The target was a DUF3194 domain-containing protein from Halobacteria.

Target sequence (residues cited without a prefix): MPTDDEVVATASEAAEGMIFSRYKRSAVRDLDITVGFEDGILDIDIYLNPPDDADPDPEAVVEEAIQAAESAVDELFADE

Starting antibody Fv (heavy chain H: and light chain L:, each numbered sequentially): VH: QVQLQESGPGLVKPSETLSLTCTVSGFSVGFFQWHWVRQAPGKGLEWLGVILHEGKTYYNTPFTSRLTISVDTSKNQFSLKLSSVTAADTAVYYCARERSTVMQHWGQGTLVTVSS VL: EIVLTQSPDFQSVTPKEKVTITCRASQSVDSLLHWYQQKPDQSPKLLIKHASTLESGIPSRFSGSGSGTDFTLTINSLEAEDAATYYCQQDYERLLTFGQGTKLEIK

Predicted structure:
């Protein structure tokens, strides 16, 4: 069984990894990823201050990051 | 906790392909950014490249024609192939995991010697 | 390519001295510069991230400063175990680069 801390770290790190696969580090002004895991429910909230003239679209990147985090947590429980 | 271990042949003949594997434990290799770095004997660190989420790669300029980095999620490994090696490719090769935008976790390194 | 030039290449130092190592970038890297320590026959170890943030578990005698193009790693009151080679590294661009290294030896 993964611990709550393992779940939170896995989700946060997967979301961050997706964002920085789309934007180089120097292009992102601010990024805040908040992950909660209580009673088996995963909560992910992302604030992204994107690069000027953002391409790809920041809303799409945030959606991709949330999906990456959910998938990473699903894999963590599947390997259990 | 995350642990990384390089493996592969310690001796490779000139003109052949150098092939190394980094085995990851404690975390899925399918996520994050995974790096290869090398160090020739008595020399400094040289970044080779990175593989990102969903398999996108960036390679250091001198290696773009010879280097391939790939991921095998079923074995939880990522790999390096460097073709057409010469004695100049003799080095200790490190795999590393990027966490929070920095290479925080490193393998122990493996020496590869290119010699006839 | 962003070139990182360290100074000095080599320094022989006495325990308890203050030691300063510099890294100069060929263009601004903002604060996206990191410092690593490498002891003989060991993997590099992260010391300082983002110019000035001390990595967890690293002794407080280590500190970093700078932004833009000029960066400094400082070791206050050097200890014998600090004999190592030190590297700066930038990730401002996707093409990561390291400085050439600074080797510290104990007199």
């Amino acid at each position: 069984m993964p611990t709550d801390d393992e779940v939170v770290a896995t989700a946060s790190e997967a979301a961050e990894g997706m964002i920085f696969s789309r934007y180089k580090r120097s292009a992102v002004r601010d990024l805040d990823i908040t992950v909660g895991f209580e009673d088996g429910i995963l909560d992910i909230d992302i604030y992204l201050n994107p690069p000027d003239d953002a391409d790809p679209d920041p809303e799409a990147v945030v959606e991709e990051a949330i999906q990456a985090a959910e998938s990473a947590v699903d894999e963590l429980f599947a390997d259990e | 906790q995350v642990q990384l271990q390089e493996s592969g042949p310690g001796l490779v003949k000139p003109s052949e392909t150098l092939s190394l594997t980094c085995t990851v434990s404690g975390f899925s290799v399918g996520f994050f950014q995974w790096h290869w770095v090398r160090q020739a004997p008595g020399k400094g660190l040289e970044w080779l490249g990175v593989i990102l989420h969903e398999g996108k790669t960036y390679y250091n300029t001198p290696f773009t024609s010879r280097l391939t980095i790939s991921v095998d999620t079923s074995k939880n490994q990522f790999s390096l192939k460097l073709s057409s090696v010469t004695a100049a490719d003799t080095a200790v090769y490190y795999c590393a995991r990027e966490r929070s935008t920095v290479m925080q976790h490193w393998g122990q390194g493996t020496l590869v010697t290119v010699s006839s | 390519e962003i070139v990182l030039t360290q100074s000095p290449d080599f320094q022989s130092v006495t325990p308890k001295e203050k030691v300063t190592i510099t890294c100069r970038a060929s263009q601004s890297v903002d604060s996206l510069l990191h410092w690593y320590q490498q002891k003989p026959d060991q993997s590099p170890k992260l010391l300082i991230k983002h110019a000035s943030t001390l990595e967890s578990g690293i002794p407080s005698r280590f500190s970093g400063s700078g932004s833009g193009t000029d960066f400094t790693l400082t070791i206050n009151s050097l200890e014998a175990e600090d004999a190592a080679t030190y590297y700066c590294q930038q990730d401002y661009e996707r093409l990561l680069t390291f400085g050439q290294g600074t080797k510290l030896e104990i007199k």

All structures and binding effects below are model predictions, and experiments might show otherwise.

## Variant 1

H:His53 to Trp replaced a residue lying against Met18, and L:Leu32 to Glu one touching Arg25 and Ser26. So edited, the binder was predicted to bind less strongly than the starting design. No reliable binding geometry emerged, leaving the cause unclear.

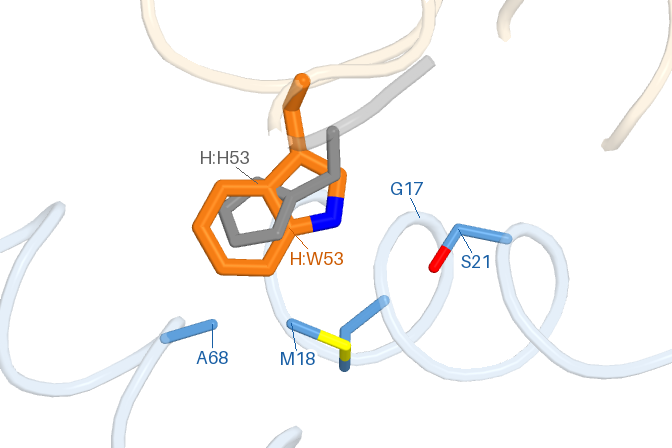
H:His53 to Trp near Met18 and Ser21, with the old side chain gray, the new one orange and target residues blue. These views use one predicted model apiece and draw its polar contacts as dashes; the text counts only contacts that most of the models share.

## Variant 2

H:Ser28 to Arg and L:Tyr92 to Leu changed residues hydrogen-bonded to Glu75 and, through the binder's backbone, Ser26, respectively. The modelled interface was plausibly far less stable than the starting one. Its contacts were uncertain, but leucine may have fitted Ser26 less well than the flat ring.

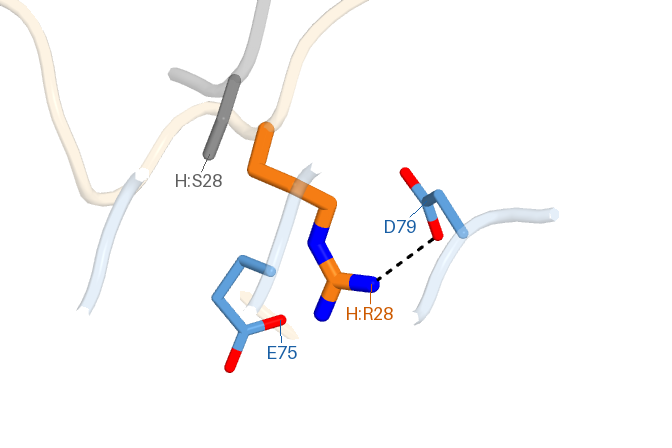
H:Ser28 to Arg near Glu75 and Asp79.

## Variant 3

H:Phe31 to Gln replaced a ring resting on Ala14, Ser71, Ala72 and Glu75, while L:Leu32 to Tyr enlarged the residue beside Arg25 and Ser26. Predicted binding was severely impaired relative to the start. The complex was poorly defined, though a polar amide probably suited the alanine-rich patch badly.

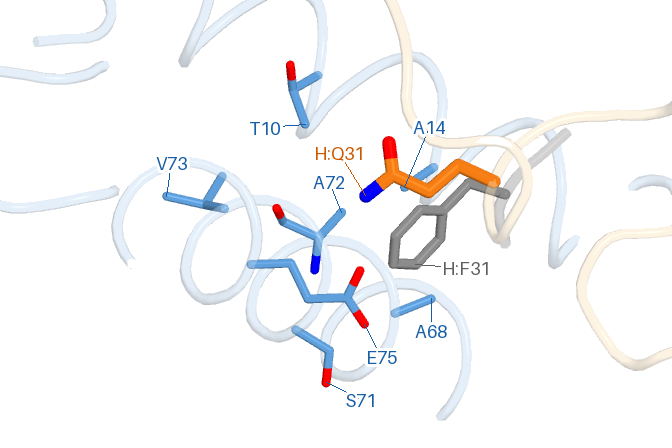
H:Phe31 to Gln, overlaid on the earlier pose, near Ala14, Ser71, Ala72 and Glu75.

## Variant 4

H:Ser100 to Lys altered a residue grazing Glu16, and L:Glu93 to Asp shortened the salt-bridge partner of Lys24. The pair yielded a looser predicted binder than the start. No dependable structure resulted, but aspartate may have fallen short of Lys24.

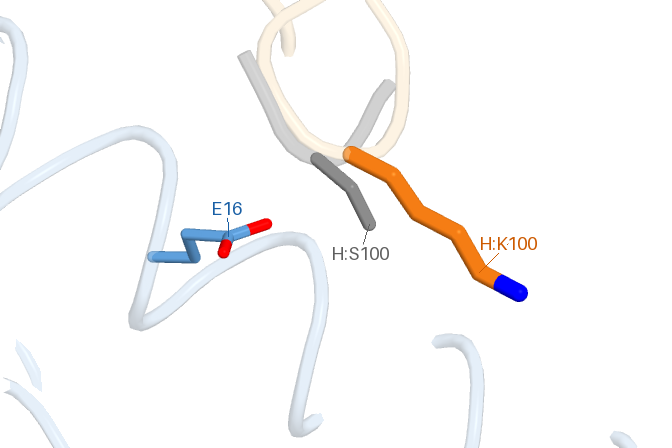
H:Ser100 to Lys beside Glu16.

## Variant 5

H:Arg99 to Tyr was combined with L:Arg94 to Gly. The first arginine had formed a salt bridge with Glu13; the second had hydrogen-bonded to the Phe20 and Ser21 backbone and leaned on Lys24. In the prediction, this variant seemed to bind far less strongly than the start. Its placement was uncertain, possibly because two polar anchors went at once.

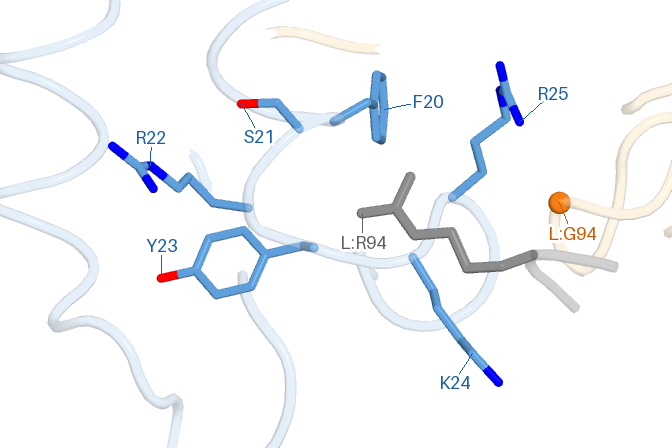
L:Arg94 to Gly near Phe20, Ser21 and Lys24.

## Variant 6

H:Phe31 to Tyr added a hydroxyl to the ring on the Ala14 and Ala72 patch, and H:His53 to Val changed the contact with Met18. With these substitutions, the binder was expected to bind more strongly than the start, and both were carried forward.

H:Tyr31 kept the earlier packing, reached Ala68 and hydrogen-bonded to Glu75. H:Val53 touched Met18 and Ser21, with a backbone hydrogen bond to the latter. Adding polar bonds while preserving nonpolar contact probably helped, though neither substitution was tested alone.

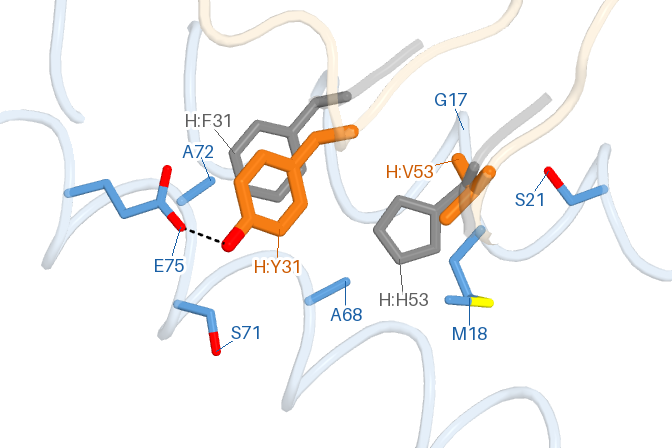
H:Phe31 to Tyr and H:His53 to Val near Met18, Ser21, Ala68 and Glu75.

## Variant 7

H:Glu54 to Tyr replaced the salt-bridge partner of Arg22, and L:Arg94 to Met the donor to the Phe20 and Ser21 backbone. The computed interface was plausibly far less stable than in the best design so far. Its geometry was unresolved, but neither replacement carried the charge of its predecessor.

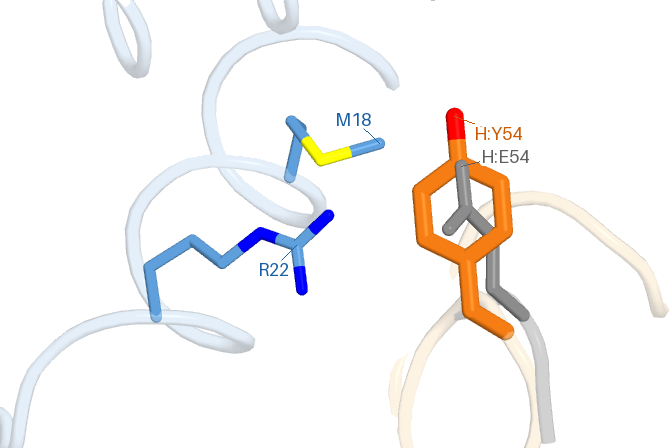
H:Glu54 to Tyr near Met18 and Arg22.

## Variant 8

H:Phe32 to Tyr modified a ring against Glu13, and H:Val53 to Ala trimmed the residue on Met18 and Ser21. Predicted binding was greatly impaired against the best design so far. No trustworthy complex was obtained; lost valine packing or a poorly accommodated hydroxyl could have contributed.

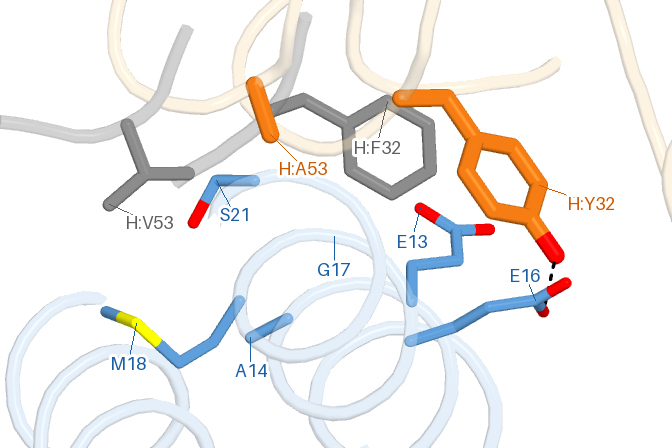
H:Phe32 to Tyr and H:Val53 to Ala near Glu13, Met18 and Ser21.

## Variant 9

H:Arg97 to Asp reversed a charge paired with Glu13, and L:Tyr92 to Val replaced the ring on Ser26. Together they yielded a far looser predicted binder than the best design so far. The new contacts could not be assigned, although repulsion from Glu13 was a likely factor.

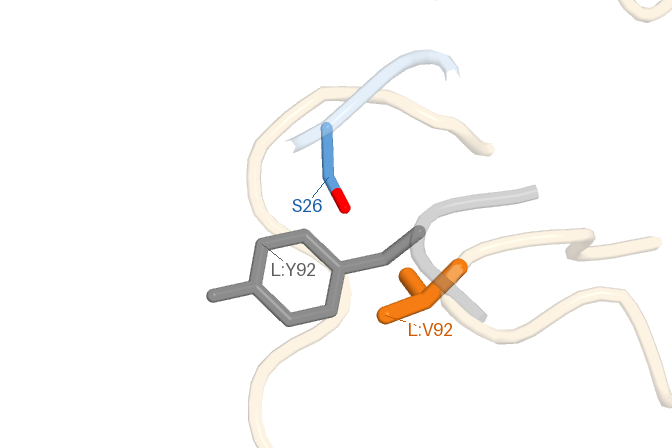
L:Tyr92 to Val beside Ser26.

## Variant 10

H:Tyr31 to Lys exchanged the ring spanning the alanine patch and Glu75, while H:Thr101 to Asp changed a residue touching Phe20 and Arg25. As modelled, the variant appeared to bind much less strongly than the best design so far. It had no well-defined pose; potentially complementary charges may have been poor substitutes for packing.

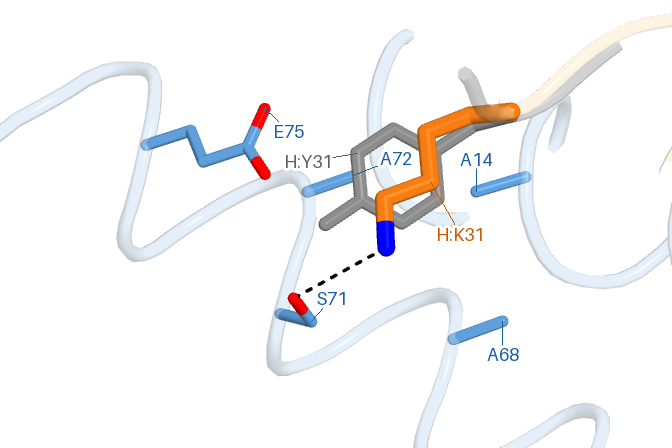
H:Tyr31 to Lys near Ala14, Ala68, Ala72 and Glu75.

## Variant 11

H:Gly30 to Lys added a side chain where there had been no steady target contact, and L:Asp91 to Ser changed a residue just brushing Arg25. Thus edited, the binder was predicted to bind more strongly than the best design so far, and both substitutions were kept.

H:Lys30 formed a salt bridge with Glu75, while L:Ser91 stayed marginal. Glu16 also gained packing from H:Phe32 and a backbone hydrogen bond from H:Ser100. The added charge pair was a plausible cause, but the two substitutions were not separated.

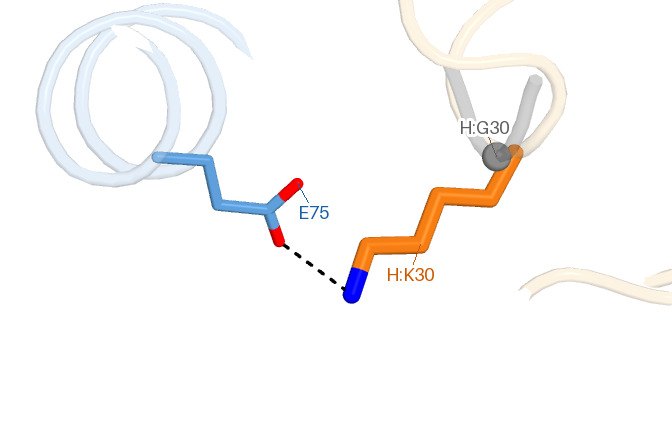
H:Gly30 to Lys beside Glu75.

## Variant 12

H:Leu52 to Ser shrank the residue against Ser21, and H:Thr101 to Tyr enlarged the one against Arg25. The predicted interface was plausibly much less stable than in the best design so far. Without a reliable structure, lost packing and crowding remained only possible explanations.

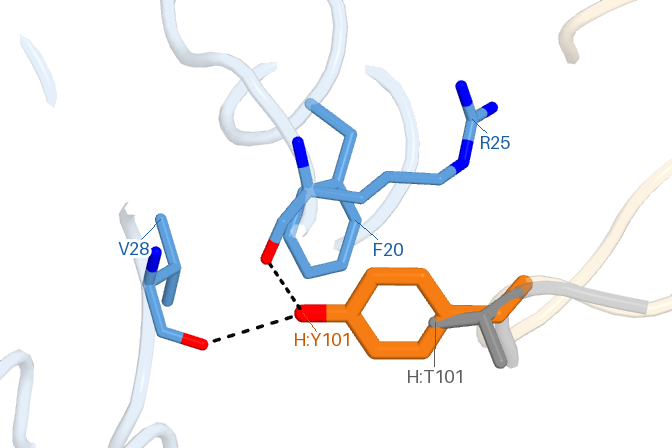
H:Thr101 to Tyr near Phe20, Arg25 and Val28.

## Variant 13

L:Glu93 to Gly and L:Arg94 to Phe replaced, respectively, the Lys24 salt-bridge partner and the donor to the Phe20 and Ser21 backbone. Computed binding was impaired relative to the best design so far.

L:Gly93 made a backbone hydrogen bond to Arg25, and L:Phe94 lay against Tyr23 and Lys24. These and gains elsewhere apparently did not offset the lost polar bonds and reduced heavy-chain packing on Glu16 and Gly17.

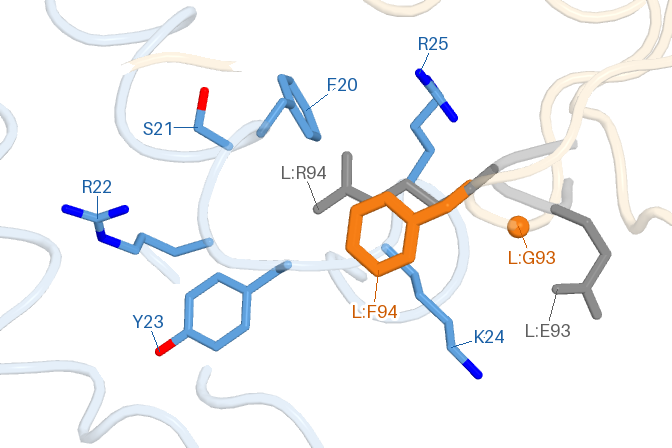
L:Glu93 to Gly and L:Arg94 to Phe near Tyr23, Lys24 and Arg25.

## Variant 14

H:Arg99 to Leu replaced a residue by then salt-bridged to both Glu13 and Glu16, and L:Arg94 to Phe again exchanged the donor to the target backbone. This yielded a binder predicted to be about equivalent to the best design so far, and it was not adopted.

H:Leu99 still touched Glu13, and L:Phe94 covered Tyr23 and Lys24. New nonpolar contact may have balanced the lost polar bonds.

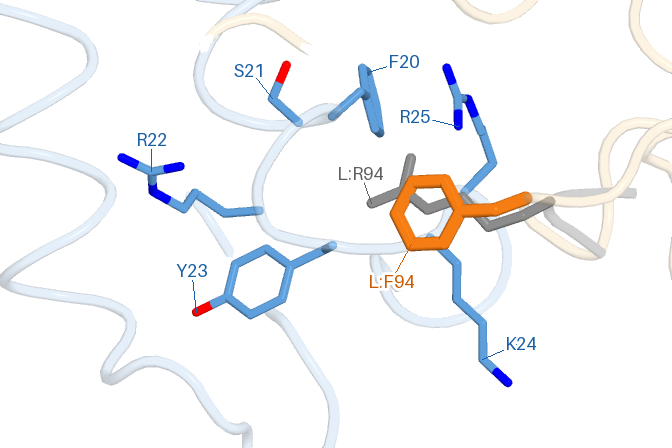
L:Arg94 to Phe near Phe20, Ser21, Tyr23 and Lys24.

## Variant 15

H:Phe32 to Tyr altered the ring contacting Glu13, Glu16 and Gly17, alongside L:Arg94 to Phe at Phe20, Ser21 and Lys24. The modelled variant seemed to bind less strongly than the best design so far.

H:Tyr32 retained only Glu13, H:Gln33 lost its packing on Gly17, and H:Ser100 its bond to Glu16. Since L:Phe94 made the same contacts as in variant 14, the hydroxyl was the likelier cause.

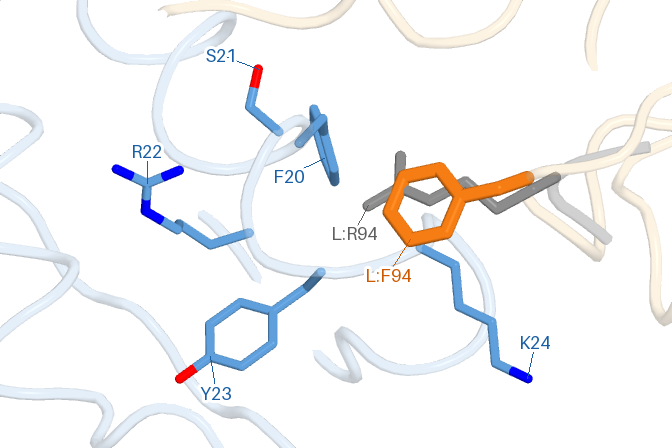
L:Arg94 to Phe beside Tyr23 and Lys24.

## Variant 16

H:Gln33 to Asn shortened a residue that touched Gly17 and Phe20 and hydrogen-bonded to the Gly17 backbone; H:Arg99 to Leu replaced the partner of Glu13 and Glu16. With both, the binder was expected to bind less strongly than the best design so far.

H:Asn33 bonded instead to Ser21 and the Phe20 backbone, while H:Leu52 lost Ser21 and H:Leu99 kept only packing on Glu13. The missing salt bridges may have mattered more without L:Phe94, or the shorter amide may have fitted less well.

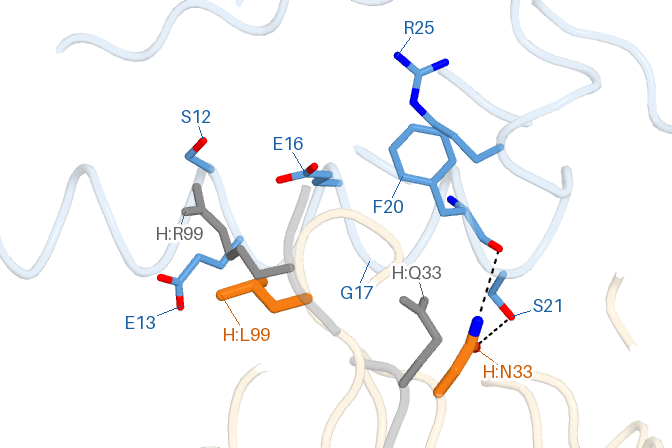
H:Gln33 to Asn and H:Arg99 to Leu near Glu13, Glu16, Gly17, Phe20 and Ser21.

## Final design and target preferences

Variant 11 was best overall, carrying H:Gly30 to Lys, H:Phe31 to Tyr, H:His53 to Val and L:Asp91 to Ser. Its predicted binding was far better than at the start, with moderate confidence in the interface.

Final sequence: VH: QVQLQESGPGLVKPSETLSLTCTVSGFSVKYFQWHWVRQAPGKGLEWLGVILVEGKTYYNTPFTSRLTISVDTSKNQFSLKLSSVTAADTAVYYCARERSTVMQHWGQGTLVTVSS VL: EIVLTQSPDFQSVTPKEKVTITCRASQSVDSLLHWYQQKPDQSPKLLIKHASTLESGIPSRFSGSGSGTDFTLTINSLEAEDAATYYCQQSYERLLTFGQGTKLEIK

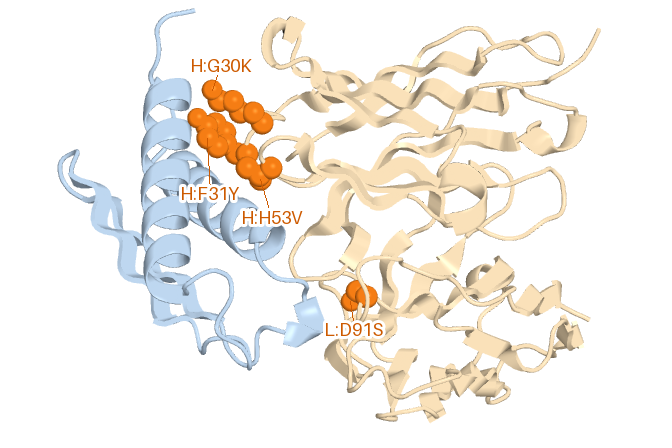
The final complex, with the target pale blue, the binder pale orange and side chains differing from the start as orange spheres.

The predictions favored an aromatic ring at H:31 over the target's alanine patch, compact nonpolar packing at H:53, and retention of H:Phe32, H:Gln33, H:Leu52, H:Thr101, L:Leu32 and L:Tyr92. Around these, they favored complementary charges: H:Lys30 for Glu75, H:Arg97 and H:Arg99 for the Glu13 and Glu16 region, H:Glu54 for Arg22, and L:Glu93 for Lys24. At L:94, arginine suited the target backbone, although phenylalanine was tolerated together with H:Leu99.

Because substitutions came in pairs, these preferences were inferences. The predictions argued against removing the rings at H:31 or L:92, shrinking H:Leu52 or H:Val53, placing an acid opposite Glu13, and giving up the glutamates facing Arg22 and Lys24.